The target was TSP-13, a cysteine-rich protein from Cotesia; the sequence used may represent a single domain. The site examined combined a short helical stretch, several strands and neighbouring loops, with a mixture of charged and hydrophobic side chains.

Target sequence: MKLNVLIFGLMTICVIYTSAYNKSCAKLGEICKDEADCCNKFDGCFLSVKEHVSRCQGDGLLDSSCRHPIECSRILGGTCKNGICNCKSDHRRYNRHRCKPRHLKPWAKWHDE

The binder was an antibody Fv, with this starting sequence: VH: QVQLVQSGAELKKPGSSVKVSCKASGYIFILYRINWVKQAPGQGLEWIGRINPFSDVTHYNQDFKDKATLTVDKSTNTAYMELSSLRSEDTAVYYCARSTTHYLSDWGQGTLVTVSS VL: DIQMTQSPSTLSASVGDRVTITCKASENLGYVVSWYQQKPGKAPKLLIYGSDILQTGVPSRFSGSGSGTDFTLTISSLQPDDFATYYCGQNLGGSATFGQGTKVEVK

This is the structural model for those sequences.
């Protein structure tokens, strides 16, 4: 018979410390120096020439950050939900810039094939 | 219209260093990142790192962190990559490439660096 | 690092063939994948970004699809100019990585 009680404690400690180090990202509108600084991996770090700083911003496509539905207007059938560009409630995802109505008739199964 | 013109081929001895240039034109230099990519003979593409010309902030592939140094000269719209302590496995074509978001939109013509004893 | 695995590594095809190249990512990329074309002795050229958006000047016979971890480049009717090596790539957040490439060569 084998006893394996002591191995689990060390792995748990490592996971906790790794998680703690990953908490200082830049949110939407916050200053960044590089894309890697932004909390949302789908956001970019864009220079404001007028302000002389770069800020994390969404690109207006699905999964990028937003504050207002107009910021997601590059998406057909898109809106801003919970700070993320997403499909309107009566639409479903088709690709990064298009949402399709949920209530398509069975014979209108275009692009789902 | 957008152009990235790289310096010419280099023949180097092991242990030396090389500095490759990438002169940008046709756009506002500080609005875009400059990336560097290695392609060894007969091999695929390997990302080395990027530099933000506005802030001078760099981001490196861990495999190149002690090999490559990226800089820019904003007055000449030129990016540089220096490779140190050259070895035979550093023989490759090196590309610069412009990016602003999640893709490399415009590429330089490449610079062959040959390291031979 | 996010790994990108392409298949096939080499593909023999004739003019007029439909060519399909696949790319699998080690983690969810959403739609954020790009495709590059490289001819011998030349720099890579961006074909497609955002999984399915054609770069300006790219012929409409090229198309992309996929989301999450599985992505596809399709050439609907191969032309003589399309014999080249193709790479998928990602550049999310921290580091860029590329697939190993797919060489499309004359059958």
């Amino acid at each position: 018979m084998k006893l394996n009680v002591l191995i689990f404690g060390l792995m748990t400690i490592c996971v906790i410390y790794t998680s703690a180090y990953n908490k200082s990202c830049a949110k939407l509108g916050e200053i960044c120096k590089d894309e890697a600084d932004c909390c949302n991996k789908f956001d970019g770090c864009f220079l404001s020439v007028k302000e002389h700083v770069s800020r994390c911003q969404g690109d207006g496509l699905l999964d990028s950050s937003c504050r207002h539905p107009i910021e997601c207007s590059r998406i057909l059938g898109g809106t801003c939900k919970n700070g993320i560009c997403n499909c309107k409630s009566d639409h479903r995802r088709y690709n990064r810039h298009r949402c399709k109505p949920r209530h398509l008739k069975p014979w209108a199964k275009w692009h789902d094939e | 219209q957008v152009q990235l013109v790289q310096s010419g081929a280099e023949l180097k001895k092991p242990g030396s260093s090389v500095k490759v240039s990438c002169k940008a034109s046709g756009y506002i230099f500080i609005l875009y990142r400059i990336n560097w990519v290695k392609q060894a003979p007969g091999q695929g593409l390997e990302w080395i790192g990027r530099i933000n010309p506005f802030s001078d902030v760099t981001h490196y592939n861990q495999d190149f962190k002690d090999k490559a140094t990226l800089t820019v000269d904003k007055s000449t719209n030129t990016a540089y990559m220096e490779l140190s302590s050259l070895r035979s496995e550093d023989t490759a074509v090196y590309y610069c490439a412009r990016s602003t978001t999640h893709y490399l939109s415009d590429w330089g013509q490449g610079t062959l660096v040959t390291v031979s004893s | 690092d996010i790994q990108m695995t392409q298949s096939p590594s080499t593909l023999s095809a004739s003019v007029g063939d439909r060519v399909t190249i696949t790319c699998k990512a080690s983690e969810n990329l959403g739609y954020v994948v790009s495709w590059y074309q490289q001819k011998p002795g030349k720099a890579p050229k961006l074909l497609i970004y955002g999984s399915d958006i054609l770069q300006t000047g790219v012929p409409s016979r090229f198309s992309g699809s996929g989301s999450g971890t599985d992505f596809t480049l399709t050439i609907s009717s191969l032309q003589p100019d399309d014999f080249a090596t193709y790479y998928c790539g990602q550049n999310l957040g921290g580091s860029a990585t590329f697939g190993q490439g797919t060489k499309v060569e004359v059958k």

Binder residues carry the prefix H: (heavy chain) or L: (light chain), target residues carry none, and numbering is sequential along each chain. All structures and effects described here came from structure prediction, and binding was never measured. Each step was made on, and compared with, the best design so far, called the working design. The starting design could not be placed reliably on the target.

Step 1 combined histidine in place of H:Arg33 (CDR-H1) with tyrosine in place of H:Val57 (CDR-H2), and was predicted to diminish binding. The pose was uncertain before and after, so contacts could not explain the result or apportion it between the replacements. Both were dropped.

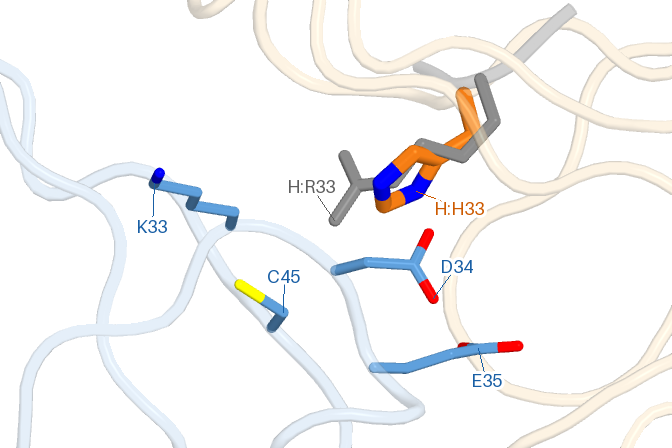
Histidine in place of H:Arg33 near target Lys33, Asp34, Glu35 and Cys45, with the old side chain gray, the new one orange and target residues blue. In every panel, a dashed line is a polar contact in that particular model; the discussion ignores those that don't recur across predictions.

In step 2, asparagine in place of L:Gly93 (CDR-L3) left predicted binding essentially unchanged. The new side chain lay against Lys41, where no dependable contact could be assigned before, but this brought no evident advantage and glycine stayed.

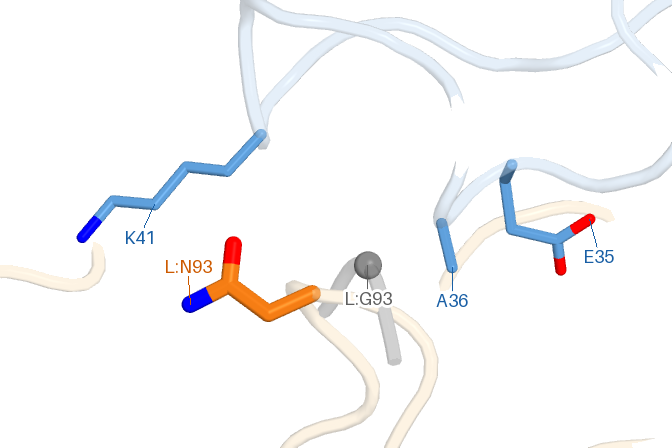
Asparagine in place of L:Gly93, with target Glu35, Ala36 and Lys41.

Aspartate in place of L:Ile53 (CDR-L2), step 3, was predicted to boost binding greatly. The previously uncertain pose became defined, with the aspartate hydrogen-bonded to His97. A carboxylate probably suited this basic stretch of the target, which includes Arg96, better than a hydrocarbon side chain unable to form such bonds. This variant became the working design.

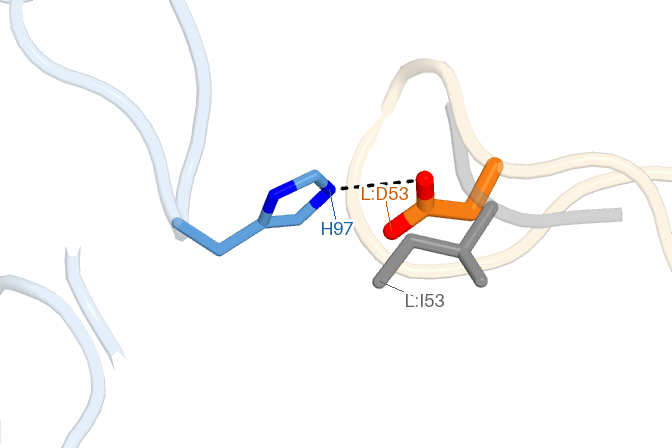
Aspartate in place of L:Ile53, with target His97.

Step 4 paired phenylalanine in place of H:Leu31 (CDR-H1) with asparagine in place of L:Asp52 (CDR-L2); by the model, the design was about as likely to bind as before. The ring retained the leucine's contact with Leu47 and also reached Val49. The asparagine kept the hydrogen bond to Asn95 but no longer packed against it. Neither replacement was retained.

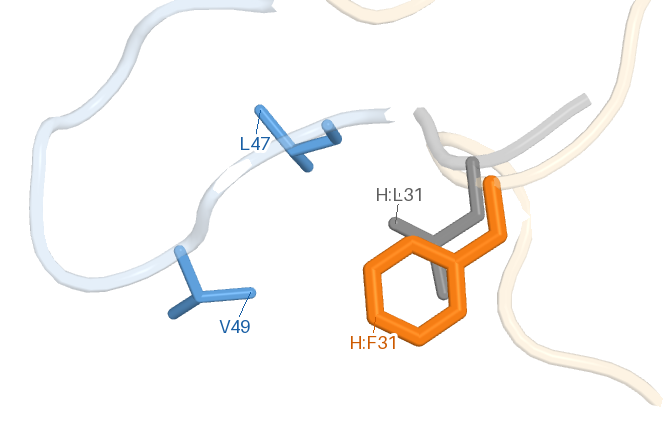
Phenylalanine in place of H:Leu31, with target Leu47 and Val49.

With proline in place of L:Leu92 (CDR-L3) in step 5, the model rated the design far less likely to bind. Leucine had rested against Lys41 and Phe42, whereas the proline variant had no reliable pose. Proline may have both removed hydrophobic packing and constrained the loop backbone unfavourably. Leucine was kept.

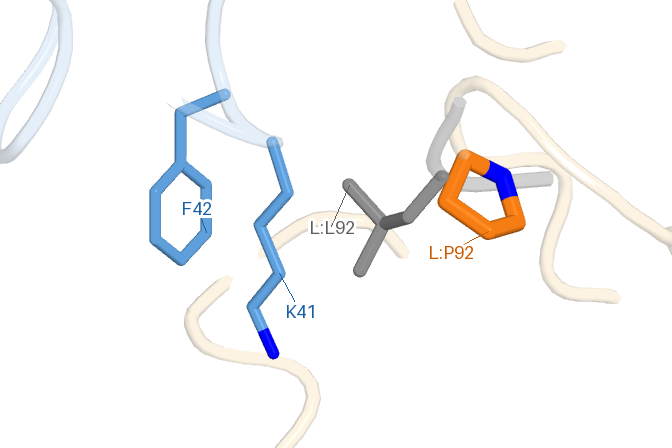
Proline in place of L:Leu92, with target Lys41 and Phe42.

Step 6 returned to asparagine in place of L:Gly93, now alongside L:Asp53, and predicted binding held roughly level. The main-chain hydrogen bond from this position to the Ala36 backbone survived. Asparagine added hydrogen bonds to the backbones of Glu35 and Cys38 and packed against Glu35, Ala36 and Lys41, while H:Ser55 came into contact with Lys33. These additions did not translate into a better outcome, and glycine remained.

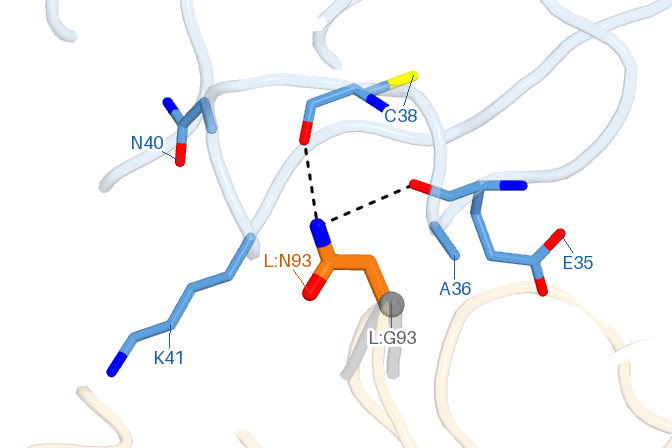
Asparagine in place of L:Gly93, with target Glu35, Ala36, Cys38, Asn40 and Lys41.

Step 7, asparagine in place of L:Asp52 on its own, had no appreciable effect on predicted binding. The amide preserved the hydrogen bond to Asn95 and exchanged packing on that residue for a hydrogen bond to the Tyr94 backbone. A negative charge thus appeared dispensable here. The working design kept aspartate.

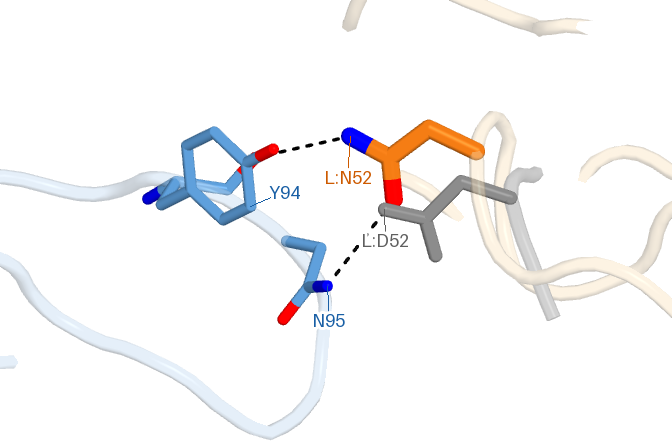
Asparagine in place of L:Asp52, with target Tyr94 and Asn95.

In step 8, glutamine in place of L:Tyr31 (CDR-L1) was predicted to diminish binding sharply. Tyrosine had lain across Tyr94, Asn95 and Arg96. Glutamine still touched the last two and hydrogen-bonded to the Arg96 backbone, but lost Tyr94. The new bond apparently could not compensate for a broad aromatic face, and the replacement was rejected.

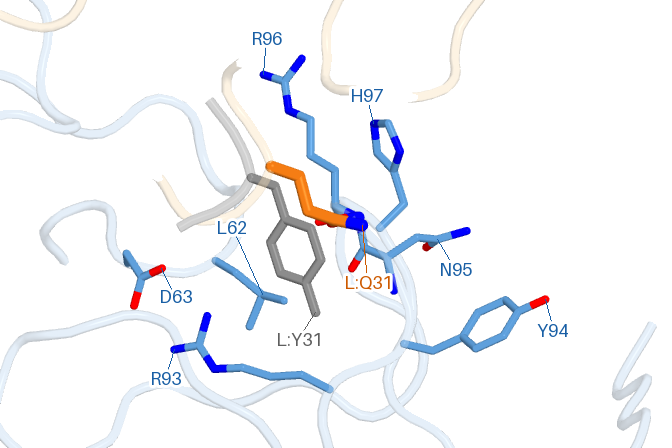
Glutamine in place of L:Tyr31, with target Leu62, Asp63 and Arg93 to His97.

Valine in place of L:Tyr31, step 9, made the design much less likely to bind, by the model. It too contacted Asn95 and Arg96 without reaching Tyr94. A polar and a small hydrophobic side chain had now lost the same contact, suggesting that the size and flatness of the ring mattered. Tyrosine stayed.

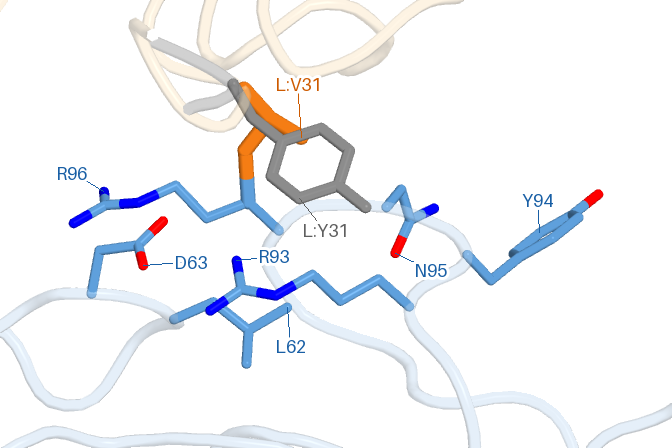
Valine in place of L:Tyr31, with target Leu62, Asp63 and Arg93 to Arg96.

Step 10 put alanine in place of L:Asn28 (CDR-L1), which was predicted to diminish binding substantially. The asparagine's backbone had hydrogen-bonded to Lys41, while alanine made no persistent contact with the target. Because alanine has the same backbone groups, the effect was probably indirect, with the asparagine side chain perhaps helping to shape the loop. Asparagine was retained.

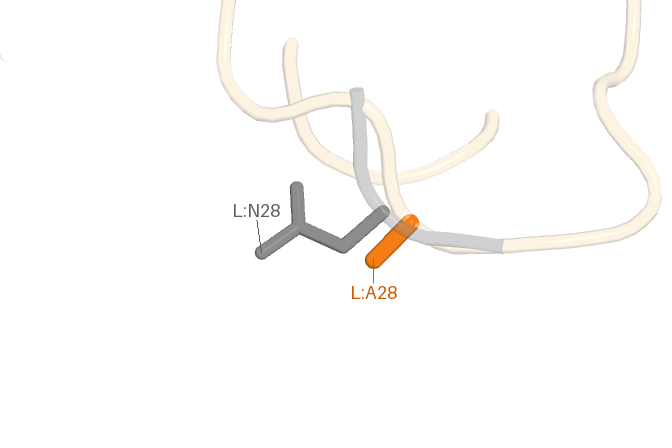
Alanine in place of L:Asn28, with no target residue near enough to be drawn.

Phenylalanine in place of L:Tyr31, step 11, was predicted to boost binding. The ring maintained the contacts with Tyr94, Asn95 and Arg96 and extended them to Leu62 and Arg93. Removing the hydroxyl may have let it settle closer to the nonpolar Leu62, while preserving the aromatic face that glutamine and valine lacked. It was carried into the working design.

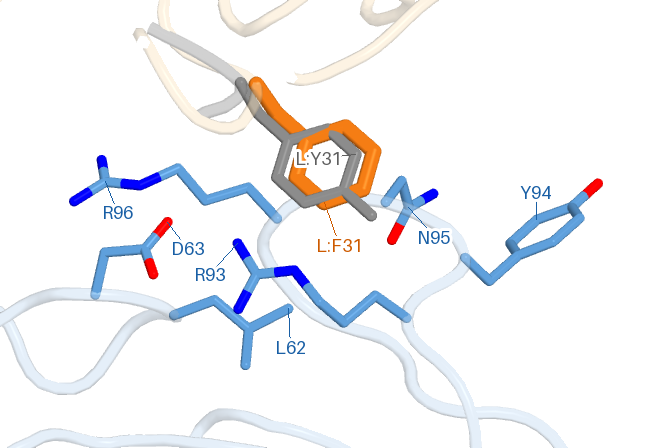
Phenylalanine in place of L:Tyr31, with target Leu62, Asp63 and Arg93 to Arg96.

Step 12 introduced phenylalanine in place of H:Val57 together with glutamine in place of L:Val32 (CDR-L1), giving a design that the model judged more likely to bind. Valine at H:57 had touched only Lys33, and the larger ring covered Asp34 as well. Glutamine kept the light-chain valine's contact with Phe42 but gave up Arg96, which now formed a salt bridge with L:Asp53. H:His59 lost contact with Ala36. The wider packing, the salt bridge or both could have accounted for the gain, and neither replacement was tested alone. Both were carried forward.

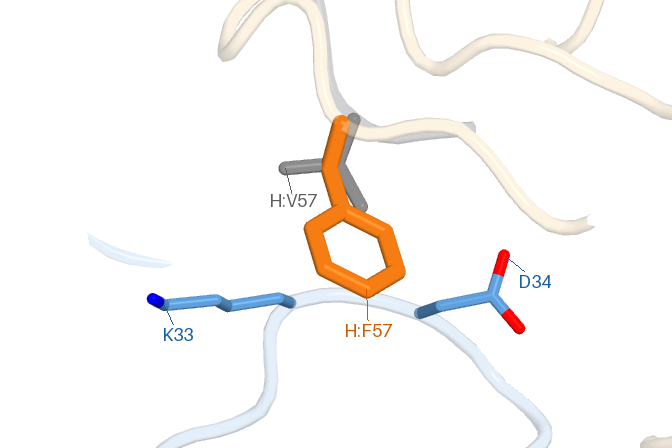
Phenylalanine in place of H:Val57, with target Lys33 and Asp34.

For step 13, arginine in place of H:Phe54 (CDR-H2), the model predicted greatly diminished binding. Phenylalanine had packed against Leu47 and His52, and arginine reached only Leu47. H:Ile30 and H:Leu31 also lost Leu47, and the light chain's hydrogen bond from L:Asp53 to His97 disappeared. A charged, flexible side chain in this hydrophobic cluster seemed to unsettle the wider interface. It was discarded.

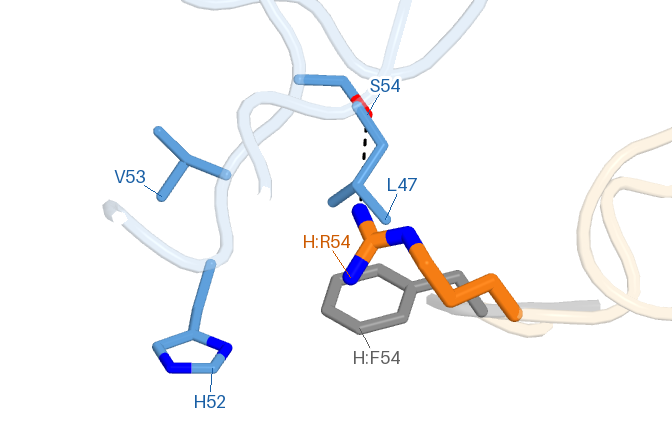
Arginine in place of H:Phe54, with target Leu47, His52, Val53 and Ser54.

Step 14, tyrosine in place of both H:Arg33 and H:Phe57, left the design less likely to bind according to the model. Arginine had packed against Glu35, formed a salt bridge with it and hydrogen-bonded to the Cys45 backbone. Its replacement packed against Asp34 and Glu35 and bonded to the Glu35 backbone, losing the salt bridge and the link to Cys45. Tyrosine at H:57 contacted Lys33 and Asp34 as before. Loss of the positive charge was a plausible cause, consistent with step 1, but both steps also placed tyrosine at H:57, so the effects could not be separated. Neither replacement was kept.

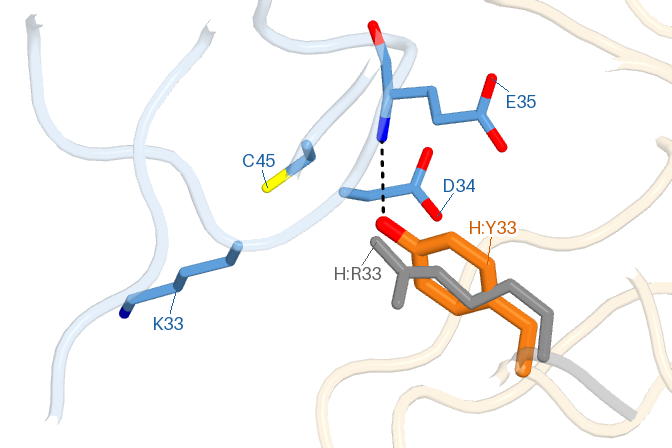
Tyrosine in place of H:Arg33, with target Lys33, Asp34, Glu35 and Cys45.

In step 15, tyrosine in place of H:Phe54 made little difference to predicted binding. The ring still lay against Leu47 and His52, although H:Ile30 lost contact with Leu47. Taken with the arginine result, this suggested that the position favoured an aromatic ring and tolerated a hydroxyl. Phenylalanine remained.

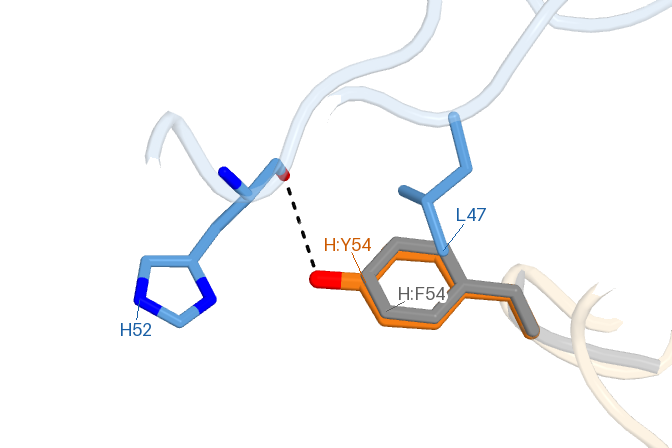
Tyrosine in place of H:Phe54, with target Leu47 and His52.

The best design overall was that of step 12, which differed from the start by L:Asp53, L:Phe31, L:Gln32 and H:Phe57. Its interface was modelled with confidence, and it was predicted to bind far better than the starting design.

Final sequence: VH: QVQLVQSGAELKKPGSSVKVSCKASGYIFILYRINWVKQAPGQGLEWIGRINPFSDFTHYNQDFKDKATLTVDKSTNTAYMELSSLRSEDTAVYYCARSTTHYLSDWGQGTLVTVSS VL: DIQMTQSPSTLSASVGDRVTITCKASENLGFQVSWYQQKPGKAPKLLIYGSDDLQTGVPSRFSGSGSGTDFTLTISSLQPDDFATYYCGQNLGGSATFGQGTKVEVK

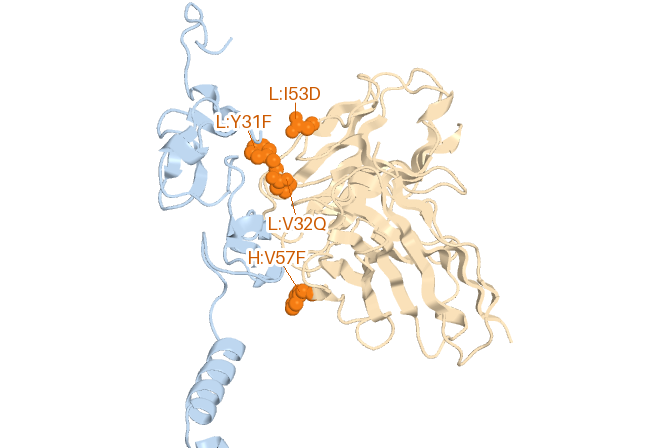
The final complex, with the target pale blue, the binder pale orange and side chains that differ from the start shown as orange spheres.

Overall, the predictions favoured aromatic packing combined with complementary charge. Along Arg93 to His97, they called for aspartate at L:53 facing Arg96 and His97, and a ring at L:31, preferably phenylalanine, which also reached Leu62. Either aspartate or asparagine served at L:52. Around Lys41 and Phe42, they favoured keeping L:Leu92 and L:Asn28, with L:Glu27, L:Gln32 and H:His102 also contributing contacts. Leu47 and His52 were best met by phenylalanine or tyrosine at H:54, flanked by the hydrophobic H:Ile30 and H:Leu31. The acidic Asp34 and Glu35 were matched by H:Arg33 and H:Arg50, with H:Phe57 alongside, although none of these was varied in isolation.

The predictions argued against glutamine or valine at L:31, proline at L:92, alanine at L:28 and arginine at H:54, and, less certainly, against removing H:Arg33. Additional contacts alone, such as those of asparagine at L:93, were not enough to boost predicted binding.